A binder at this site on tRNA 2-thiouridine synthesizing protein D from Idiomarina has to cover nonpolar side chains while accommodating the polar and charged groups beside them. Leucine, isoleucine and alanine share the surface with hydroxyl groups, amides, several basic residues and an aspartate, and any polar group that loses its water needs a new partner.

Target sequence: MAKLTLIVQSSASNQKRSIDALTFAKNAIKQGHEITCLFFYRQAVDHAVAQTPAENETLIQQWSDFKNQSGTPLVVCHTVAERIGIDEFHPSFQATGLTALSKAIATSDRTLQF

Starting design, an 85-residue minibinder: GHSPSRLIFTYEKGNEYRYFEEIGPEAYELGRDMIREVDKKYKEYATLSYDPEKRRVTLTVKTKDWLMNITVEGVDDFDDFIYGN

Folding the sequences together gives this model.
Amino acid sequence: MAKLTLIVQSSASNQKRSIDALTFAKNAIKQGHEITCLFFYRQAVDHAVAQTPAENETLIQQWSDFKNQSGTPLVVCHTVAERIGIDEFHPSFQATGLTALSKAIATSDRTLQF
Amino acid sequence: GHSPSRLIFTYEKGNEYRYFEEIGPEAYELGRDMIREVDKKYKEYATLSYDPEKRRVTLTVKTKDWLMNITVEGVDDFDDFIYGN
């Protein structure tokens, strides 16, 4: 069993990159690993917009299902969200700062970026 | 040309050691933002340093129980790195 921090950086419109991250996360849980933090940074903060664009609805539902089934919080970078003007979040996502990410990296065996 | 920017994160607590590294402009932005927020959070325990020859900013947070280093290479302007937009 390993403790993992995953950083998702690509926009939801880059659905292949997001699906790769989700697939990795699902497989990690299936293999008995723990995801300490699943952090959406940079362009990936758009996963958490309150009104999901129609083209992203299936993807965001898959992330929501993963959160509900695994209990893994989906965390967006508060600093980036403020910078780009996102003031309301999709209910499956929660915002936190980079100090929480630094603590997650500090307590994880591996940190991976997508 | 410049060498690509690099973020290096290390953490030590007792026998635990953690390492994370990333290269490129995304690493610069993550490292800059992380250094700014972590420095504000741990102010009394944090030491910020800049080596202009190595183009390196290091934030060291040293508590009684653990040590964290956040290093960004590729920094040409320290004031902009810390206070800029």
């Amino acid at each position: 069993m390993a403790k993992l921090t995953l950083i998702v950086q690509s926009s939801a419109s880059n659905q292949k990159r997001s699906i790769d991250a989700l697939t990795f996360a699902k497989n990690a849980i299936k293999q008995g690993h723990e995801i300490t933090c699943l952090f959406f940074y940079r362009q990936a903060v758009d996963h958490a917009v309150a009104q999901t664009p129609a083209e992203n609805e299936t993807l965001i539902q898959q992330w929501s299902d993963f959160k509900n089934q695994s209990g893994t919080p989906l965390v967006v970078c508060h600093t980036v969200a403020e910078r780009i003007g996102i003031d309301e979040f999709h209910p499956s996502f929660q915002a936190t700062g980079l100090t929480a990410l630094s603590k997650a990296i500090a307590t994880s065996d591996r940190t991976l970026q997508f | 040309g410049h060498s690509p920017s690099r973020l290096i994160f290390t953490y030590e607590k007792g026998n635990e050691y953690r390492y994370f590294e990333e290269i490129g402009p995304e690493a610069y932005e993550l490292g800059r933002d992380m250094i700014r927020e972590v420095d504000k959070k741990y102010k009394e325990y944090a030491t910020l340093s800049y080596d202009p020859e190595k183009r390196r900013v290091t934030l060291t947070v040293k508590t009684k129980d653990w040590l964290m280093n956040i290093t960004v290479e590729g920094v040409d302007d320290f004031d902009d790195f810390i206070y800029g937009n």

All structures and binding effects described here come from a structure prediction model, not from laboratory measurement. Each variant makes one edit to the baseline, the best design up to that point.

## Variant 1: E37H

The first edit is E37H, in helix 1. Binder Glu37 hydrogen-bonds to target Thr79 and to the backbone of target Leu98, and also rests against that leucine. The predicted outcome for binding is a decline, so the baseline stands. His37 cannot be placed reliably, but an imidazole probably fails to reproduce the carboxylate's hydrogen bonds.

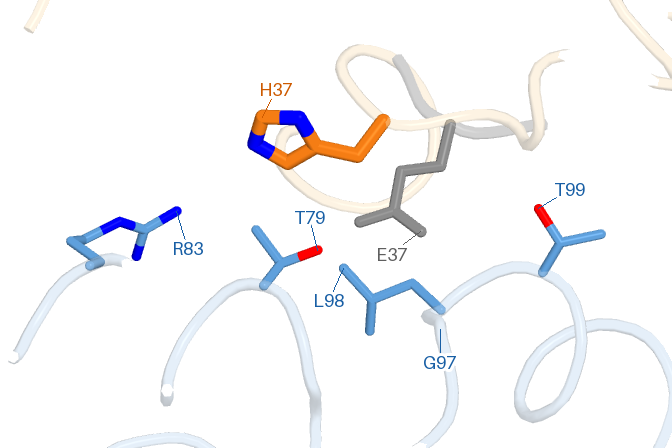
E37H is shown with the old side chain in gray, the new one in orange, and target Thr79, Arg83, Gly97, Leu98 and Thr99 in blue. These views use one predicted model apiece and draw its polar contacts as dashes; a bond that most other predictions lack is treated as absent in the text.

## Variant 2: Y11F

Binder Tyr11, in strand 1, lies against target Ala106. Swapped into the baseline, Y11F leaves predicted binding about the same and is not kept. Phe11 makes the same contact, which suggests that the hydroxyl is dispensable.

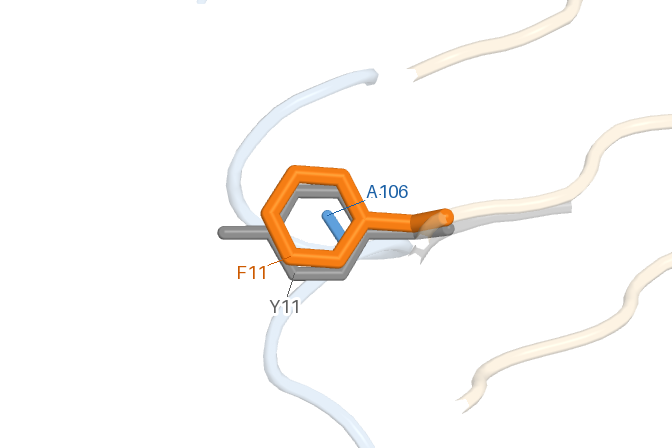
Y11F is shown beside target Ala106.

## Variant 3: L30F

Binder Leu30, in helix 1, touches target Tyr41 and hydrogen-bonds to it through its own backbone. Under L30F, modelled binding is essentially unaffected, and leucine stays. Phe30 contacts target Ile7, Tyr41 and Leu101, and the backbone of binder Glu26 gains a hydrogen bond to target Arg42. However, the bond to Tyr41 disappears, binder Glu22 leaves target Gln113, and binder Met34 leaves target Leu101. These gains and losses may cancel.

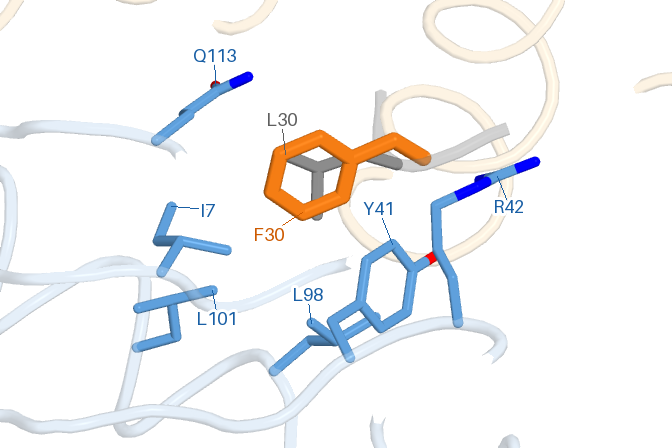
L30F is shown among target Ile7, Tyr41, Arg42, Leu98, Leu101 and Gln113.

## Variant 4: Y11M

Y11M replaces the binder ring that meets target Ala106 with a flexible thioether chain. For this variant, predicted affinity falls relative to the baseline, and tyrosine is retained. The position of Met11 is uncertain. Since phenylalanine is tolerated, a flat aromatic ring seems to be the useful feature.

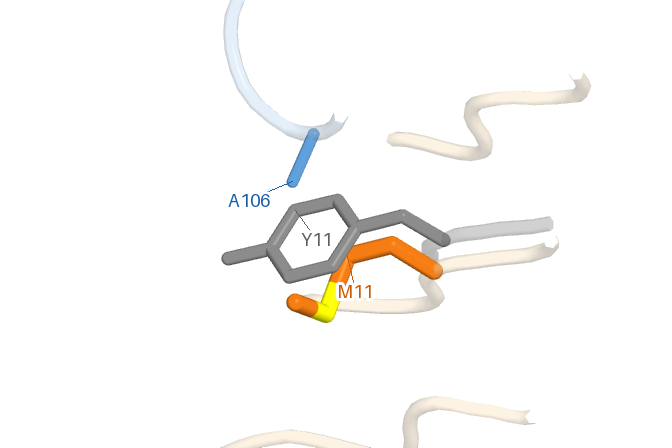
Y11M is shown beside target Ala106.

## Variant 5: F9V

The edit under evaluation is F9V, in strand 1, where binder Phe9 covers target Ser102, Ile105 and Ala106. The result is predicted to be a looser binder than the baseline and is set aside. No dependable geometry emerges, though valine is plausibly too short to span this stretch of target helix.

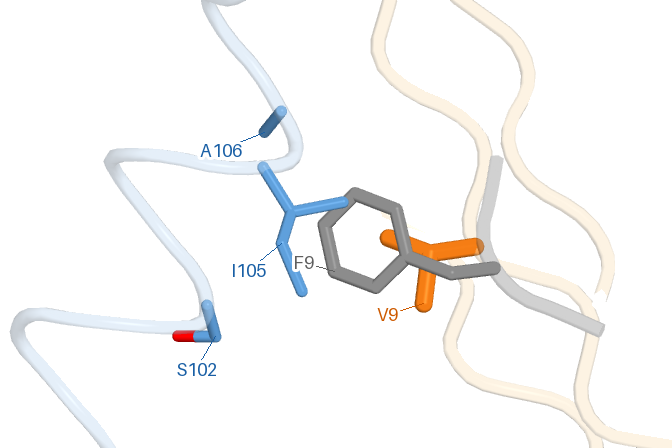
F9V is shown with target Ser102, Ile105 and Ala106.

## Variant 6: E29D

Binder Glu29, in helix 1, forms a salt bridge with target Arg42, and its backbone hydrogen-bonds to target Tyr41. For predicted binding, E29D is of little consequence, and the baseline is unchanged. Keeping the negative charge may be enough, but Asp29 is modelled too uncertainly to tell whether the bridge survives.

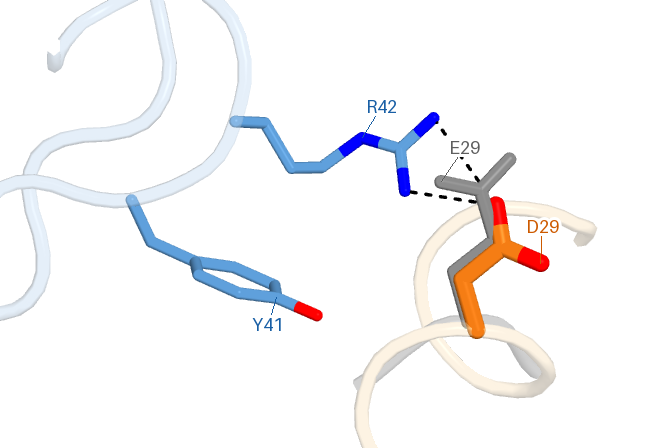
E29D is shown with target Tyr41 and Arg42.

## Variant 7: E37I

The edit E37I puts a branched hydrocarbon in place of the binder carboxylate that bonds to target Thr79 and the Leu98 backbone. The computed outcome is a decline in binding, so glutamate remains. The new contacts are unresolved. As with histidine, lost hydrogen bonding is a likely cause, since an isoleucine side chain offers none.

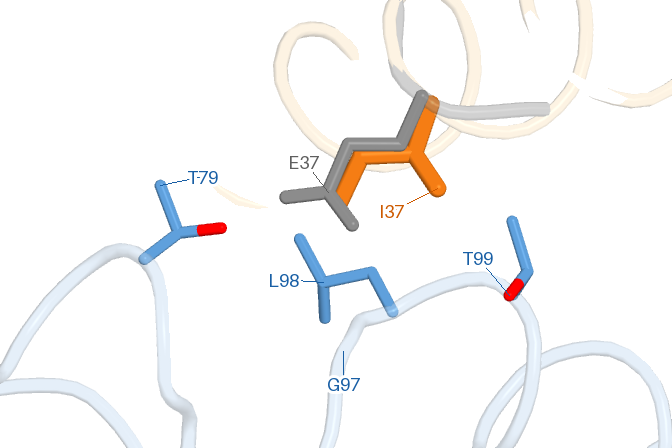
The E37I variant is laid onto the earlier design's pose, with target Thr79, Gly97, Leu98 and Thr99.

## Variant 8: E22S

Binder Glu22, in strand 2, rests against target Gln113. Introduced into the baseline, E22S greatly boosts predicted binding and is carried forward. Ser22 hydrogen-bonds to Gln113. A small, neutral side chain may fit beside this target strand without the crowding or desolvation cost of a glutamate.

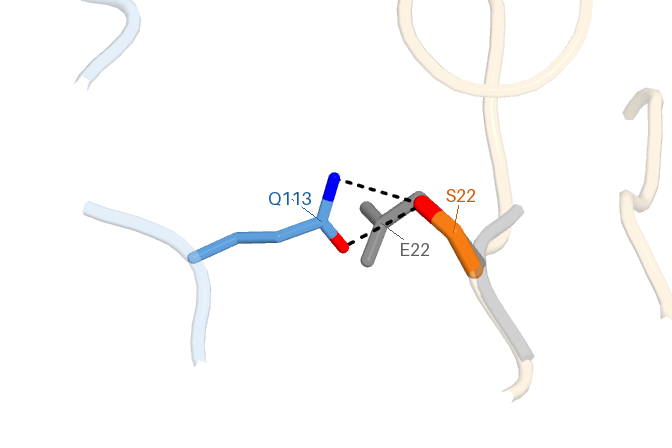
E22S is shown beside target Gln113.

## Variant 9: D80Y

Binder Asp80, in helix 2, has no persistent contact with the target. Under D80Y, computed binding is about the same, and the edit is dropped. Tyr80 also finds no lasting partner, consistent with a position outside the interface.

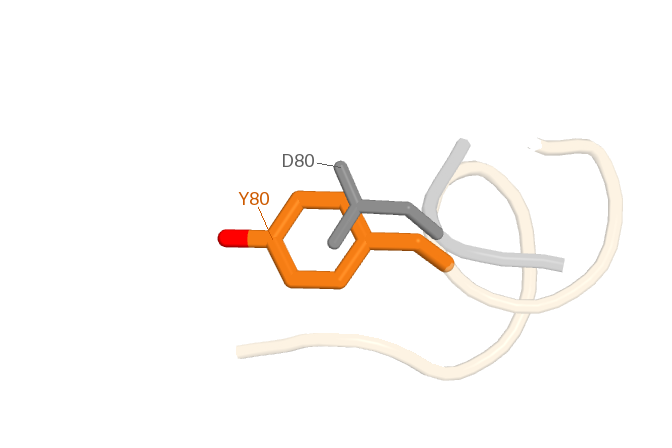
D80Y is shown with no target residue near enough to draw.

## Variant 10: R18H

Binder Arg18, in strand 2, touches target Ala106, hydrogen-bonds to the Ser108 backbone and forms a salt bridge with Asp109. For the R18H variant, predicted affinity falls, and arginine stays. His18 keeps the Ala106 and Ser108 interactions but lacks the bridge, while binder Met68 loses contact with target Ser102. The shorter, mostly neutral histidine probably suits this acidic loop less well.

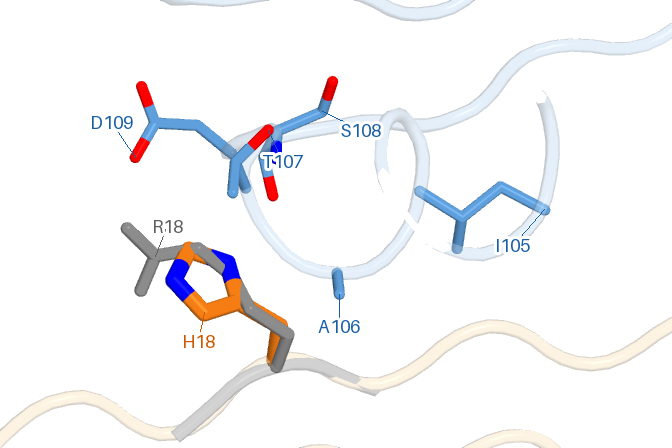
R18H is shown with target Ile105, Ala106, Thr107, Ser108 and Asp109.

## Variant 11: E37W

Here E37W is evaluated, with an indole replacing the binder glutamate that engages target Thr79 and Leu98. The variant is predicted to bind far more loosely than the baseline and is discarded. Trp37 has no trustworthy placement. Its bulk may add crowding to the loss of the carboxylate, a loss shared by the histidine and isoleucine variants.

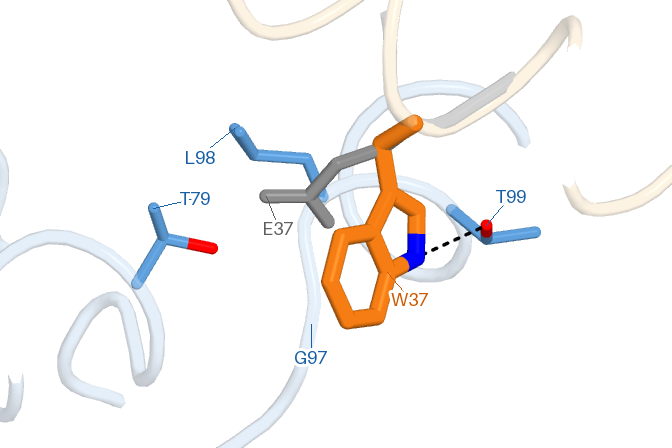
E37W is shown with target Thr79, Gly97, Leu98 and Thr99.

## Variant 12: R18Y

R18Y removes the binder arginine that reaches target Ala106, Ser108 and Asp109. For predicted binding, the edit is very harmful, and the baseline holds. The model does not settle on a position for Tyr18. Like histidine, tyrosine lacks arginine's positive charge, and its larger ring may also disrupt the bond to the target backbone that histidine preserves.

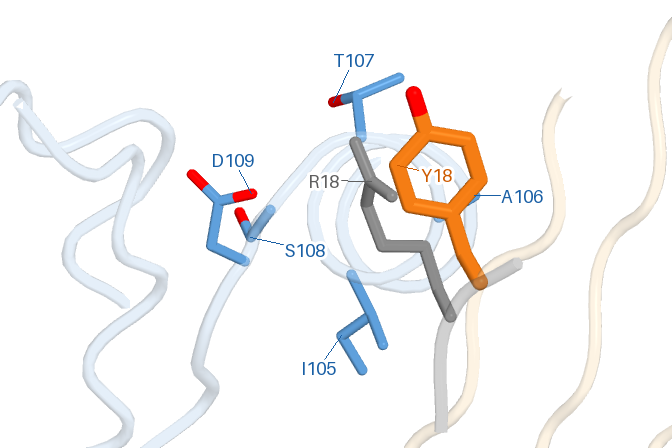
R18Y is shown with target Ile105, Ala106, Thr107, Ser108 and Asp109.

## Variant 13: K41Y

The edit K41Y is made in helix 1, where binder Lys41 leans on target Thr99 and sits near the like charge of target Lys103. The predicted outcome for binding is an improvement, and this variant becomes the baseline. Binder Tyr41 touches both residues and hydrogen-bonds to Lys103, although binder Met68 loses contact with target Ser102. Exchanging charge repulsion for a hydrogen bond is the likely benefit.

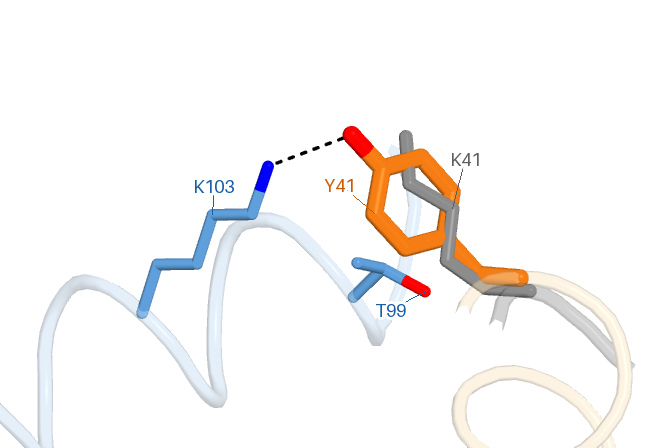
K41Y is shown with target Thr99 and Lys103.

## Variant 14: D39F

Binder Asp39, in helix 1, makes no sustained contact with the target. Swapped into the baseline, D39F strengthens modelled binding and is kept. Phe39 makes no sustained contact either, so the contacts do not explain the gain. An effect within the binder itself is possible.

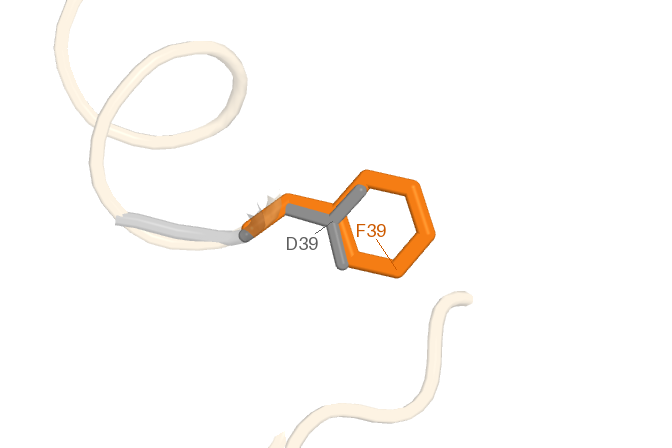
D39F is shown with no target residue near enough to draw.

## Variant 15: S22E

S22E restores the original glutamate where binder Ser22 hydrogen-bonds to target Gln113. Under this edit, predicted binding is much worse, so serine stays. Glu22 both touches Gln113 and hydrogen-bonds to it, so the mere presence of that bond cannot explain serine's advantage. Small size or lack of charge better fits the results in both directions.

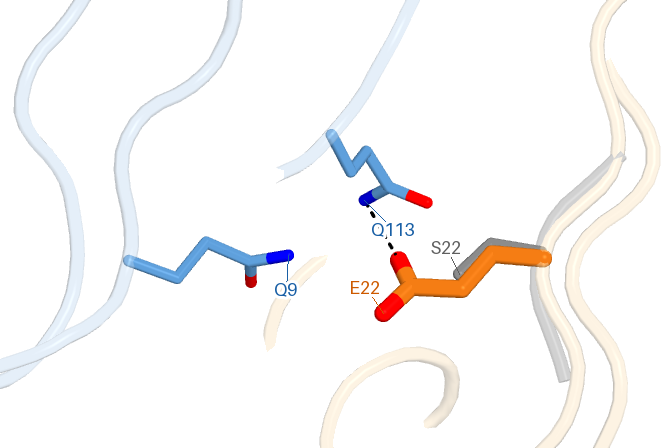
S22E is shown with target Gln9 and Gln113.

## Variant 16: L30M

In the baseline, binder Leu30 lies against target Tyr41. For the L30M variant, predicted affinity stays roughly level, and the edit is not adopted. Met30 keeps that contact and also reaches target Ile7. As with phenylalanine, the added reach brings no evident benefit, suggesting that several nonpolar shapes serve equally.

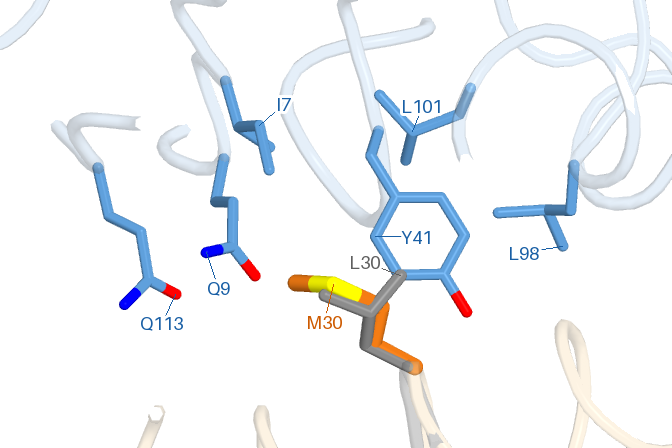
L30M is shown among target Ile7, Gln9, Tyr41, Leu98, Leu101 and Gln113.

## The resulting design

The best design overall carries E22S, D39F and K41Y. It is predicted to bind far better than the starting design, and its interface is modelled with confidence.

Final sequence: GHSPSRLIFTYEKGNEYRYFESIGPEAYELGRDMIREVFKYYKEYATLSYDPEKRRVTLTVKTKDWLMNITVEGVDDFDDFIYGN

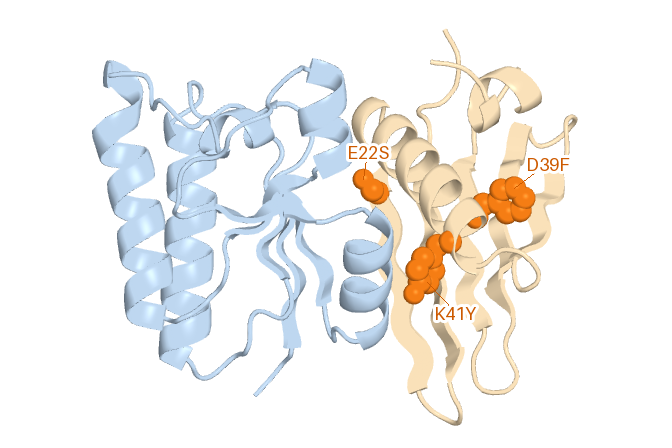
The final complex is shown with the target in pale blue, the binder in pale orange, and the side chains that differ from the start as orange spheres.

## What the target wants from a binder

The predictions favor aromatic rings at binder positions 9 and 11, against the target helix bearing Ala106. Binder Phe20, Met34 and Met68 extend the nonpolar contact, though they are untested, and position 30 accepts leucine, phenylalanine or methionine.

Among the polar contacts, they favor binder Glu37 facing target Thr79 and the Leu98 backbone. They also favor binder Arg18 at the target's Ser108 loop, although its salt bridge to Asp109 is absent from the final model. Binder Glu29 and the untested Asp33 pair with the basic patch of target Arg42 and Arg83. A small, neutral serine is preferred at position 22, beside target Gln113, and tyrosine at position 41, beside target Lys103. Phenylalanine at position 39 helps for reasons that remain unclear.

The predictions argue against glutamate at binder position 22, lysine at 41, valine at 9 and methionine at 11. They also argue against replacing Arg18 or Glu37, especially with a large aromatic side chain.